# Nanobody variants against UPF0435 protein GTNG_0390

The target was UPF0435 protein GTNG_0390 from Geobacillus thermodenitrificans.

Target sequence: MDLSKRSAENVEYMIEQLKQKLKVMNFDALKPSHFSEEWYDELKDIYEMVMKRETFSPSEMQAIVEELGNLRKK

Starting nanobody (VHH) sequence, numbered sequentially: QLQLQESGPGLVKPSETLSLTCTVSGGSSSEGLVLWGWIRQPPGKGLEWIGHITARLITIYEPSLENRVTISVDTSKNQFSLKLSSVTAADTAVYYCARHDIRTGIYHRGQGTLVTVSS

Co-folded model of the target and the binder:
């Protein structure tokens, strides 16, 4: 997957992979649209960080989910 | 450069509340993907995790301390704090504040401050 291309398909892909790895079901509220560069780049940064690590503590998972939810309010 | 500095009384009487503040410089206490935490080391023992707070003010505490601990953030002063109620001699320790950057895995810790619980 070439995530350098800003697309709704790439947003959907990243959200689905994050949901699977973090076992969180409510990320459906993150809507892919033709969206700002700021939102996409931040999502991609979080996605890449999460995919590099094998495990997360409960505190780390909670912080990641909170930051993902915060992206929509920017 | 990020610096964390603990402050507060070094002597606390039994049954009272231990209160410490961590001042953050070279960074922001409102930064996302960061755990702002407190740990302690009782004399002759290993490090004990107390708890963390996120920029969204969500806390997670060590279960055995949960009913006595409050961690909070004051973004206007760029500080976060620890309150530990109903202290006993067992709470005597060196207390450290810490910043865990989830993105990088980097962990910053202050120099620590000794708090002695004694009458």
């Amino acid at each position: 997957m070439d995530l350098s291309k800003r697309s709704a398909e790439n947003v959907e892909y990243m959200i689905e992979q994050l949901k699977q790895k973090l076992k969180v079901m409510n990320f459906d509220a993150l809507k892919p649209s033709h969206f700002s560069e700021e939102w996409y780049d931040e999502l991609k940064d979080i996605y890449e960080m999460v995919m590099k690590r094998e495990t997360f503590s409960p505190s780390e998972m909670q912080a990641i989910v909170e930051e993902l939810g915060n992206l929509r309010k920017k | 450069q990020l610096q964390l500095q603990e402050s507060g009384p070094g002597l606390v009487k039994p049954s009272e509340t231990l209160s410490l503040t961590c001042t953050v410089s070279g960074g922001s206490s409102s930064e996302g993907l960061v755990l702002w935490g407190w740990i302690r080391q009782p004399p002759g023992k290993g490090l004990e995790w107390i708890g963390h707070i996120t920029a969204r003010l969500i806390t997670i505490y060590e279960p055995s301390l949960e009913n006595r601990v409050t961690i909070s953030v004051d973004t206007s002063k760029n500080q976060f704090s620890l309150k530990l109620s109903s202290v006993t001699a067992a709470d005597t320790a060196v207390y450290y504040c810490a910043r865990h950057d989830i993105r990088t895995g980097i962990y910053h810790r202050g120099q620590g401050t000794l708090v002695t619980v004694s009458s």

All structures and binding outcomes described here were predicted by computer, not measured.

Trial 1. Arg56Gly in CDR2 and Ile102Val in CDR3 were made in the starting binder, which had no reliable placement from which to read contacts. With both replacements, the modelled complex seemed more tightly bound, and this variant became the template, the design on which further replacements were made. Gly56 formed a backbone hydrogen bond to target Glu66. Val102 formed one to target Arg53 and lay against target Glu60 and Ile64. Reduced bulk may have let the loops settle, but the two effects were not separated.

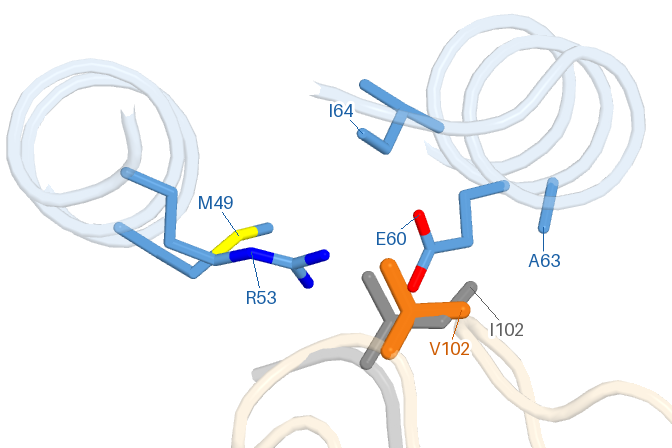
Ile102Val, with the old side chain in gray, the new one in orange, and target Met49, Arg53, Glu60, Ala63 and Ile64 in blue. Each close-up shows one of several predicted models, with close polar atoms joined by dashes; the discussion ignores those that don't recur across predictions.

Trial 2. Ile58Thr was paired with Val102Ile. Ile58 had touched target Gln62, and Val102 target Arg53, Glu60 and Ile64. Carrying both, the binder was predicted to attach about as firmly, so the template stayed. Thr58 added a hydrogen bond to target Glu66, while Ile102 kept the valine's contacts and reached target Phe56. Either branched hydrophobic residue appeared to suit position 102, hinting that position 56 had mattered more in trial 1.

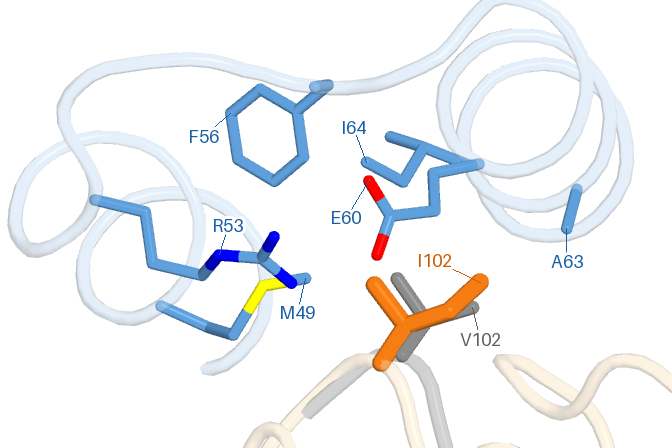
Val102Ile beside target Arg53, Phe56, Glu60 and Ile64.

Trial 3. His52Ser and Gly56Lys changed two CDR2 residues that had hydrogen-bonded to target Ser59 and Glu66, respectively. As for predicted binding, this variant behaved much like the template and was not kept. Ser52 only grazed target Ser59, whereas Lys56 retained the backbone bond, rested on target Glu66 and hydrogen-bonded to target Asn70. CDR3 lost hydrogen bonds to target Glu60 and Arg53. Gains and losses may have cancelled, and glycine was apparently not essential at position 56.

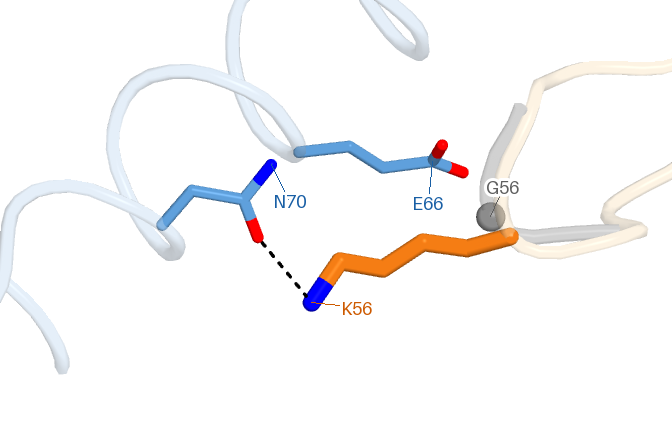
Gly56Lys with target Glu66 and Asn70.

Trial 4. Ala55Ser added a hydroxyl to a CDR2 residue that had only brushed target Glu66. The computed complex held about as well as before, leaving the template unchanged. Ser55 scarcely met that glutamate either, so the hydroxyl probably had little to engage.

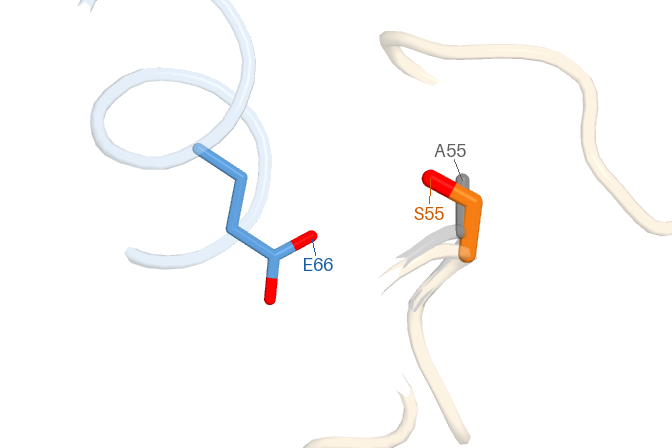
Ala55Ser next to target Glu66.

Trial 5. Ile60Phe enlarged a CDR2 residue that had rested on target Ser59. In comparison to the template, the binder showed a gain in predicted affinity, and it became the new template. Phe60 covered target Pro58, Ser59 and Gln62. The broad ring likely spanned more of the start of this target helix than isoleucine could, and proline is a common partner for aromatic faces.

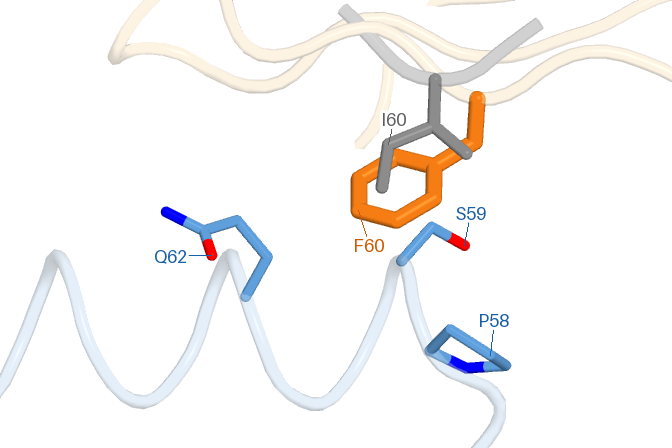
Ile60Phe with target Pro58, Ser59 and Gln62.

Trial 6. Phe60Tyr put a hydroxyl on the ring that lay over target Pro58, Ser59 and Gln62. Set against the template, the variant's predicted binding was judged about equivalent, and Phe60 was retained. Tyr60 met the same target residues, suggesting that the ring did the work and the hydroxyl added little.

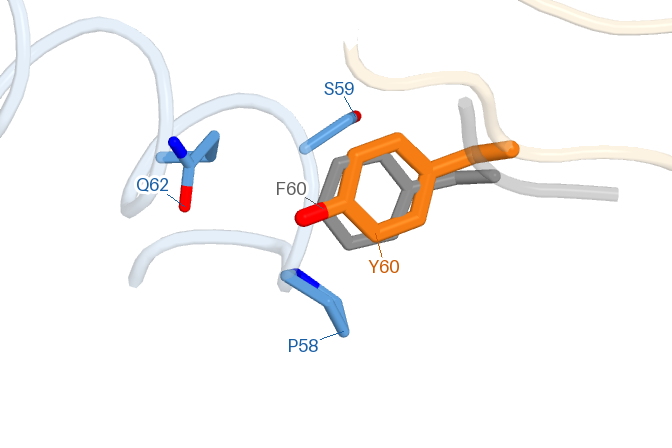
Phe60Tyr alongside target Pro58, Ser59 and Gln62.

Trial 7. Phe60Gln and Val102Tyr altered the ring on target Pro58, Ser59 and Gln62 and the valine against target Arg53, Glu60 and Ile64. With this pair, the modelled complex seemed far more loosely bound, and the template stood. The binder could not be placed reliably. Loss of the ring at 60, crowding at 102, or both could have been responsible.

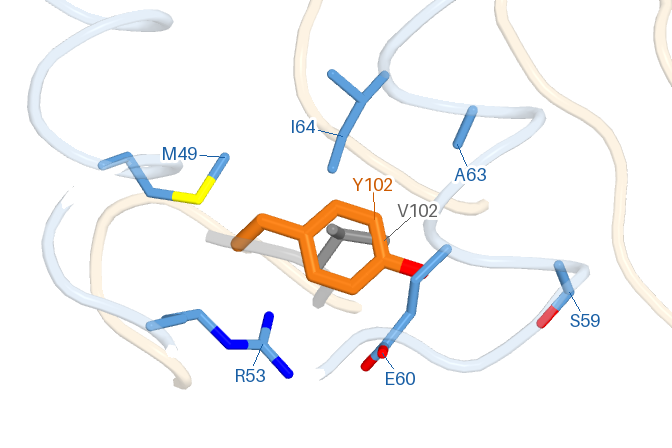
Val102Tyr among target Met49, Arg53, Glu60 and Ile64.

Trial 8. Ile58Thr and Val102Ile were tried again, now alongside Phe60. Ile58 had contacted target Gln62, and Val102 target Arg53, Glu60 and Ile64. Carrying the pair, the binder was expected to attach with roughly equal firmness, and neither replacement was kept. Thr58 again hydrogen-bonded to target Glu66, and Ile102 this time reached target Met49. There seemed to be room for an extra methyl group at 102, but no evident reward.

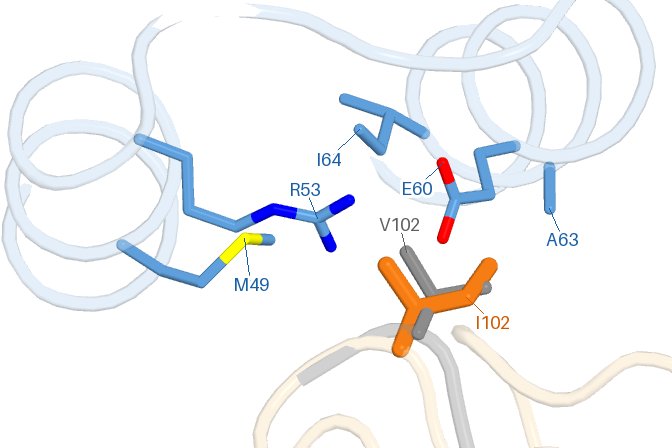
Val102Ile near target Met49, Arg53, Glu60 and Ile64.

Trial 9. His52Leu and Gly56Tyr replaced the binder's hydrogen-bond partners for target Ser59 and Glu66. This binder was predicted to hold the target far more loosely than the template and was set aside. No dependable binding geometry emerged. Leucine's side chain cannot hydrogen-bond, and a rigid ring at 56 may have fitted less easily than flexible lysine, but neither replacement was tested alone.

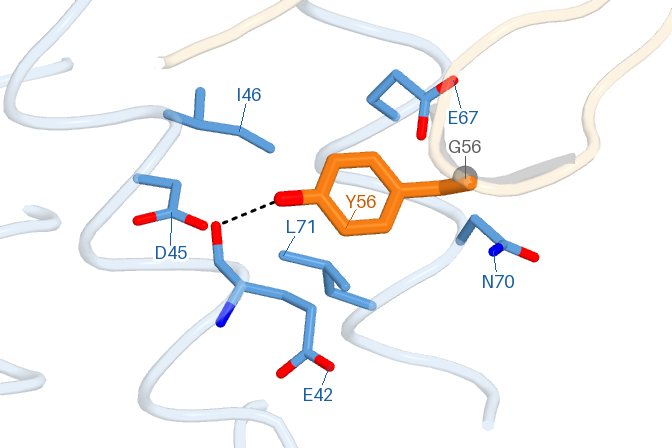
Gly56Tyr, with the old binder overlaid on the new pose, near target Glu42, Asp45, Ile46, Glu67, Asn70 and Leu71.

Trial 10. Gly105Asp and Tyr107Asp changed two CDR3 residues that had made no consistent target contact. Owing to the pair, the computed complex strengthened slightly, and both entered the template. Asp105 lay against target Arg53 and formed a salt bridge with it, while Asp107 found no steady partner. The salt bridge was a plausible source of the gain, perhaps tempered by repulsion from nearby target Glu60, although an indirect effect of Asp107 was not excluded.

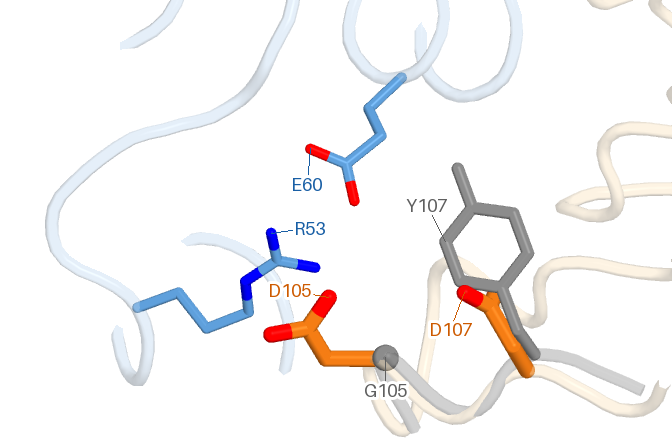
Gly105Asp and Tyr107Asp with target Arg53 and Glu60.

Trial 11. Gly32Lys placed a positive charge at a CDR1 position that had just grazed target Glu67. Compared with the template, the binder showed essentially no change in predicted affinity, so Gly32 stayed. Lys32 only skimmed target Glu67 and Asn70. It formed no salt bridge, possibly because its charge remained mostly in solvent.

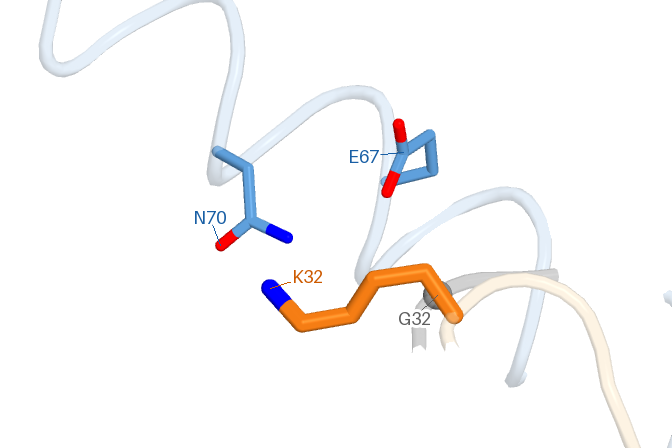
Gly32Lys beside target Glu67 and Asn70.

Trial 12. Ala55Ser was combined with Ile58Thr. Ala55 had lightly met target Glu66, and Ile58 had rested on target Gln62. The variant's computed binding was judged comparable to that of the template, which was retained. Ser55 remained marginal and Thr58 hydrogen-bonded to target Glu66, while binder Arg103 left target Met49. The new bond may merely have replaced bonds to water.

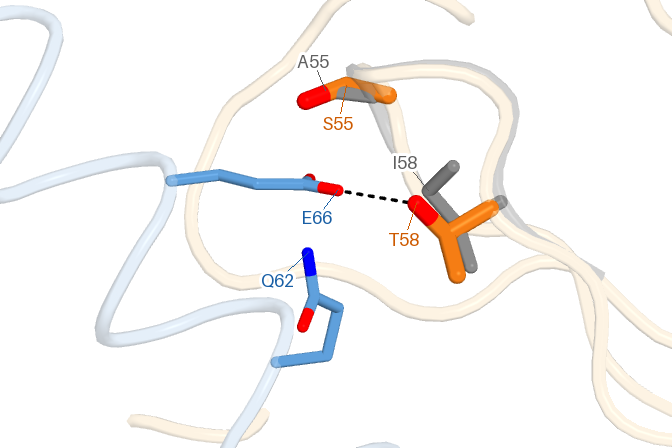
Ala55Ser and Ile58Thr with target Gln62 and Glu66.

Trial 13. Thr54Asn and Ile58His were made in CDR2. Both old residues had lain against target Gln62, and Thr54 had also packed against and hydrogen-bonded to target Glu66. With these replacements, the modelled complex seemed more loosely bound, and the template stayed. Both new residues hydrogen-bonded to target Glu66, but Asn54 lacked the threonine's packing. Binder His52 lost its bond to target Ser59, and binder Phe60 left target Pro58. A shift in the loop's seating may have outweighed a new salt bridge from binder Arg103 to target Glu67.

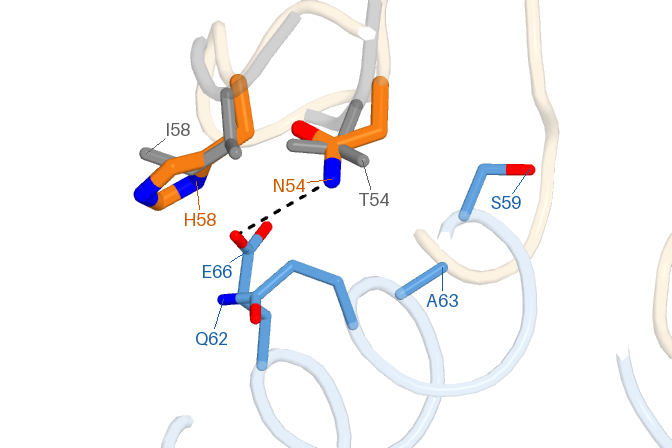
Thr54Asn and Ile58His near target Ser59, Gln62, Ala63 and Glu66.

Trial 14. Val102Lys replaced the valine that sat on target Glu60 and Ile64 and made a backbone bond to target Arg53. Carrying lysine, the binder was predicted to attach far less firmly, so Val102 remained. The variant had no trustworthy placement. This site probably needed a compact hydrophobic group, and a long, charged chain seemed unsuitable despite the neighbouring target glutamate.

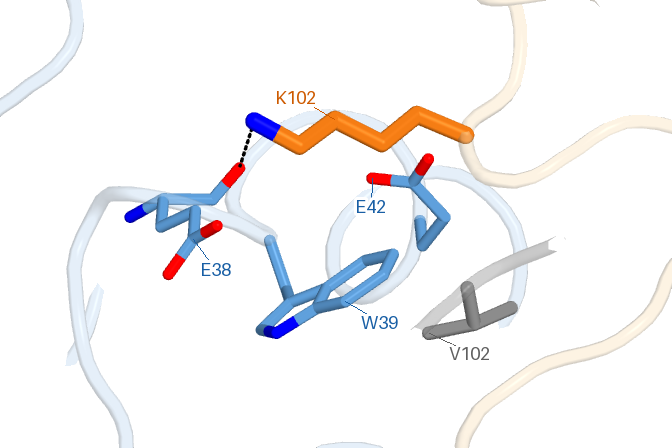
Val102Lys, with the old binder overlaid on the new pose, beside target Glu38, Trp39 and Glu42.

Trial 15. Leu33Asn changed a CDR1 residue nestled against target Met49, Ile64 and Glu67. For this replacement the prediction was much looser binding, and the template was kept. The binder's position on the target became uncertain. Since asparagine is close to leucine in size but polar, the likely cause was the loss of a hydrophobic anchor.

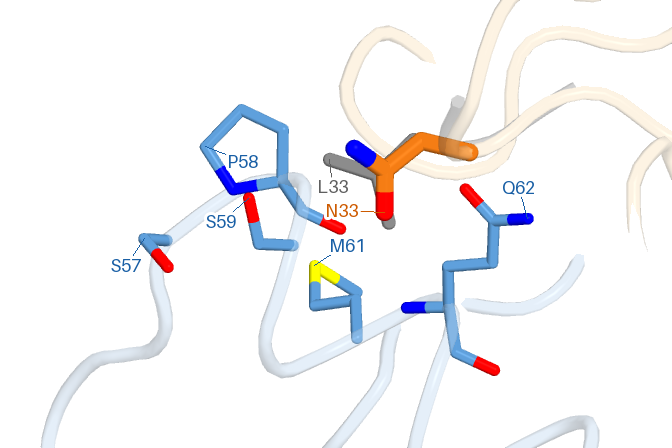
Leu33Asn, with the old binder overlaid on the new pose, near target Ser57, Pro58, Ser59, Met61 and Gln62.

Trial 16. Ile58Thr was made alone, at the residue resting on target Gln62. The computed complex stayed about as stable as before, and the template kept Ile58. Thr58 preserved that contact and hydrogen-bonded to target Gln62 and Glu66. However, binder Arg103 left target Met49, and binder Asp105 lost its salt bridge to target Arg53. As in the paired trials, extra hydrogen bonding here appeared to bring no net benefit.

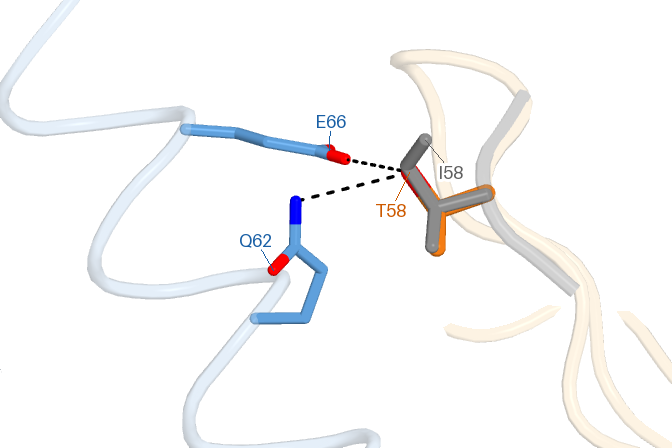
Ile58Thr with target Gln62 and Glu66.

Trial 17. Leu33Tyr put an aromatic ring where leucine had met target Met49, Ile64 and Glu67. Relative to the template, the binder showed a loss of predicted affinity and was not carried forward. Tyr33 still touched target Met49 and Glu67 but no longer Ile64, and binder Arg103 also came away from target Met49. The flat ring probably fitted this patch less well than branched leucine, while preserving more nonpolar contact than asparagine.

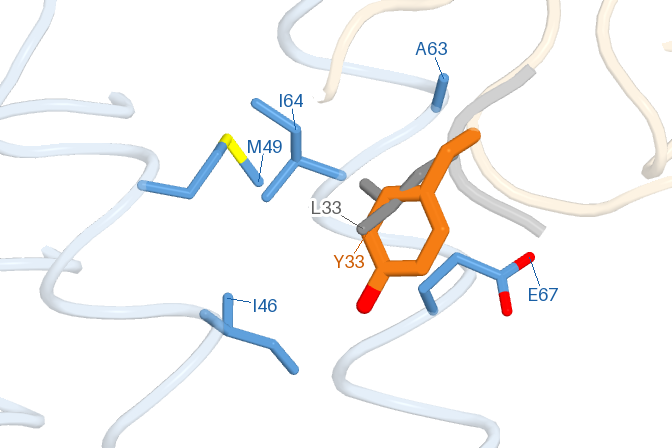
Leu33Tyr among target Ile46, Met49, Ala63, Ile64 and Glu67.

Trial 18. Thr54Arg and Phe60Glu introduced charges where Thr54 had engaged target Gln62 and Glu66, and Phe60 target Pro58, Ser59 and Gln62. The variant's predicted binding was judged far worse, and the template stood. Arg54 formed a salt bridge with target Glu66, but the binder's new Glu60 offered only a hydrogen bond to target Ser59. Binder Leu33 left target Met49, and binder Leu35 left target Ser59 and Glu60. The polar links apparently could not make up for the lost packing, although the blame could not be assigned to one replacement.

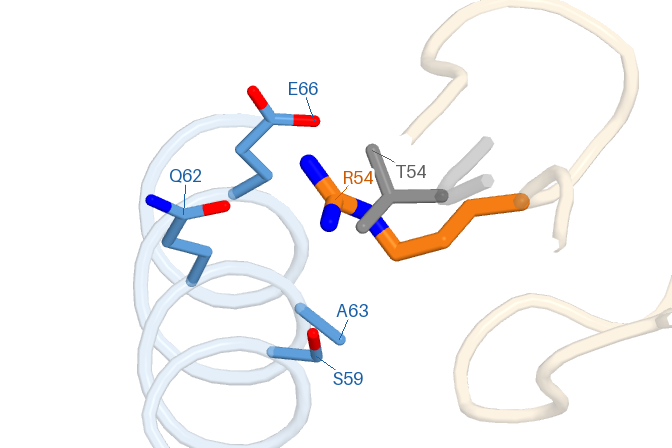
Thr54Arg near target Ser59, Gln62, Ala63 and Glu66.

The best design overall was the template from trial 10, carrying Arg56Gly, Ile60Phe, Ile102Val, Gly105Asp and Tyr107Asp. It ranked far above the starting design in predicted binding, and its interface was modelled with moderate confidence.

Final sequence: QLQLQESGPGLVKPSETLSLTCTVSGGSSSEGLVLWGWIRQPPGKGLEWIGHITAGLITFYEPSLENRVTISVDTSKNQFSLKLSSVTAADTAVYYCARHDVRTDIDHRGQGTLVTVSS

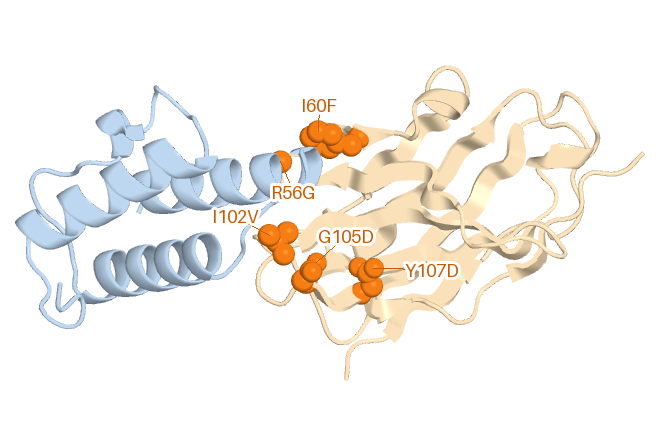
The whole final complex, with the target in pale blue, the binder in pale orange and the side chains that differ from the start as orange spheres.

Against this target, the predictions favored well-fitted nonpolar side chains along the target helix from Pro58 to Glu67 and the neighbouring Met49. On the binder, that meant leucine at 33 and valine or isoleucine at 102, both meeting target Ile64, and phenylalanine or tyrosine at 60 over target Pro58. Binder Leu35 and Arg103 supplied further packing. Hydrogen bonds ran from binder His52 to target Ser59, binder His100 to target Glu60, and binder Thr54 and Gly56 to target Glu66. Aspartate at 105, facing target Arg53, was slightly favored together with aspartate at 107.

Binder positions 32, 55 and 58 tolerated lysine, serine and threonine, respectively, without gaining from them. The predictions disfavored asparagine or tyrosine at 33 and lysine at 102. They also disfavored, in paired replacements only, glutamine or glutamate at 60, tyrosine at 56 or 102, leucine at 52, histidine at 58, and asparagine or arginine at 54. Overall, they favored preserving the hydrophobic fit over trading it for extra hydrogen bonds or salt bridges.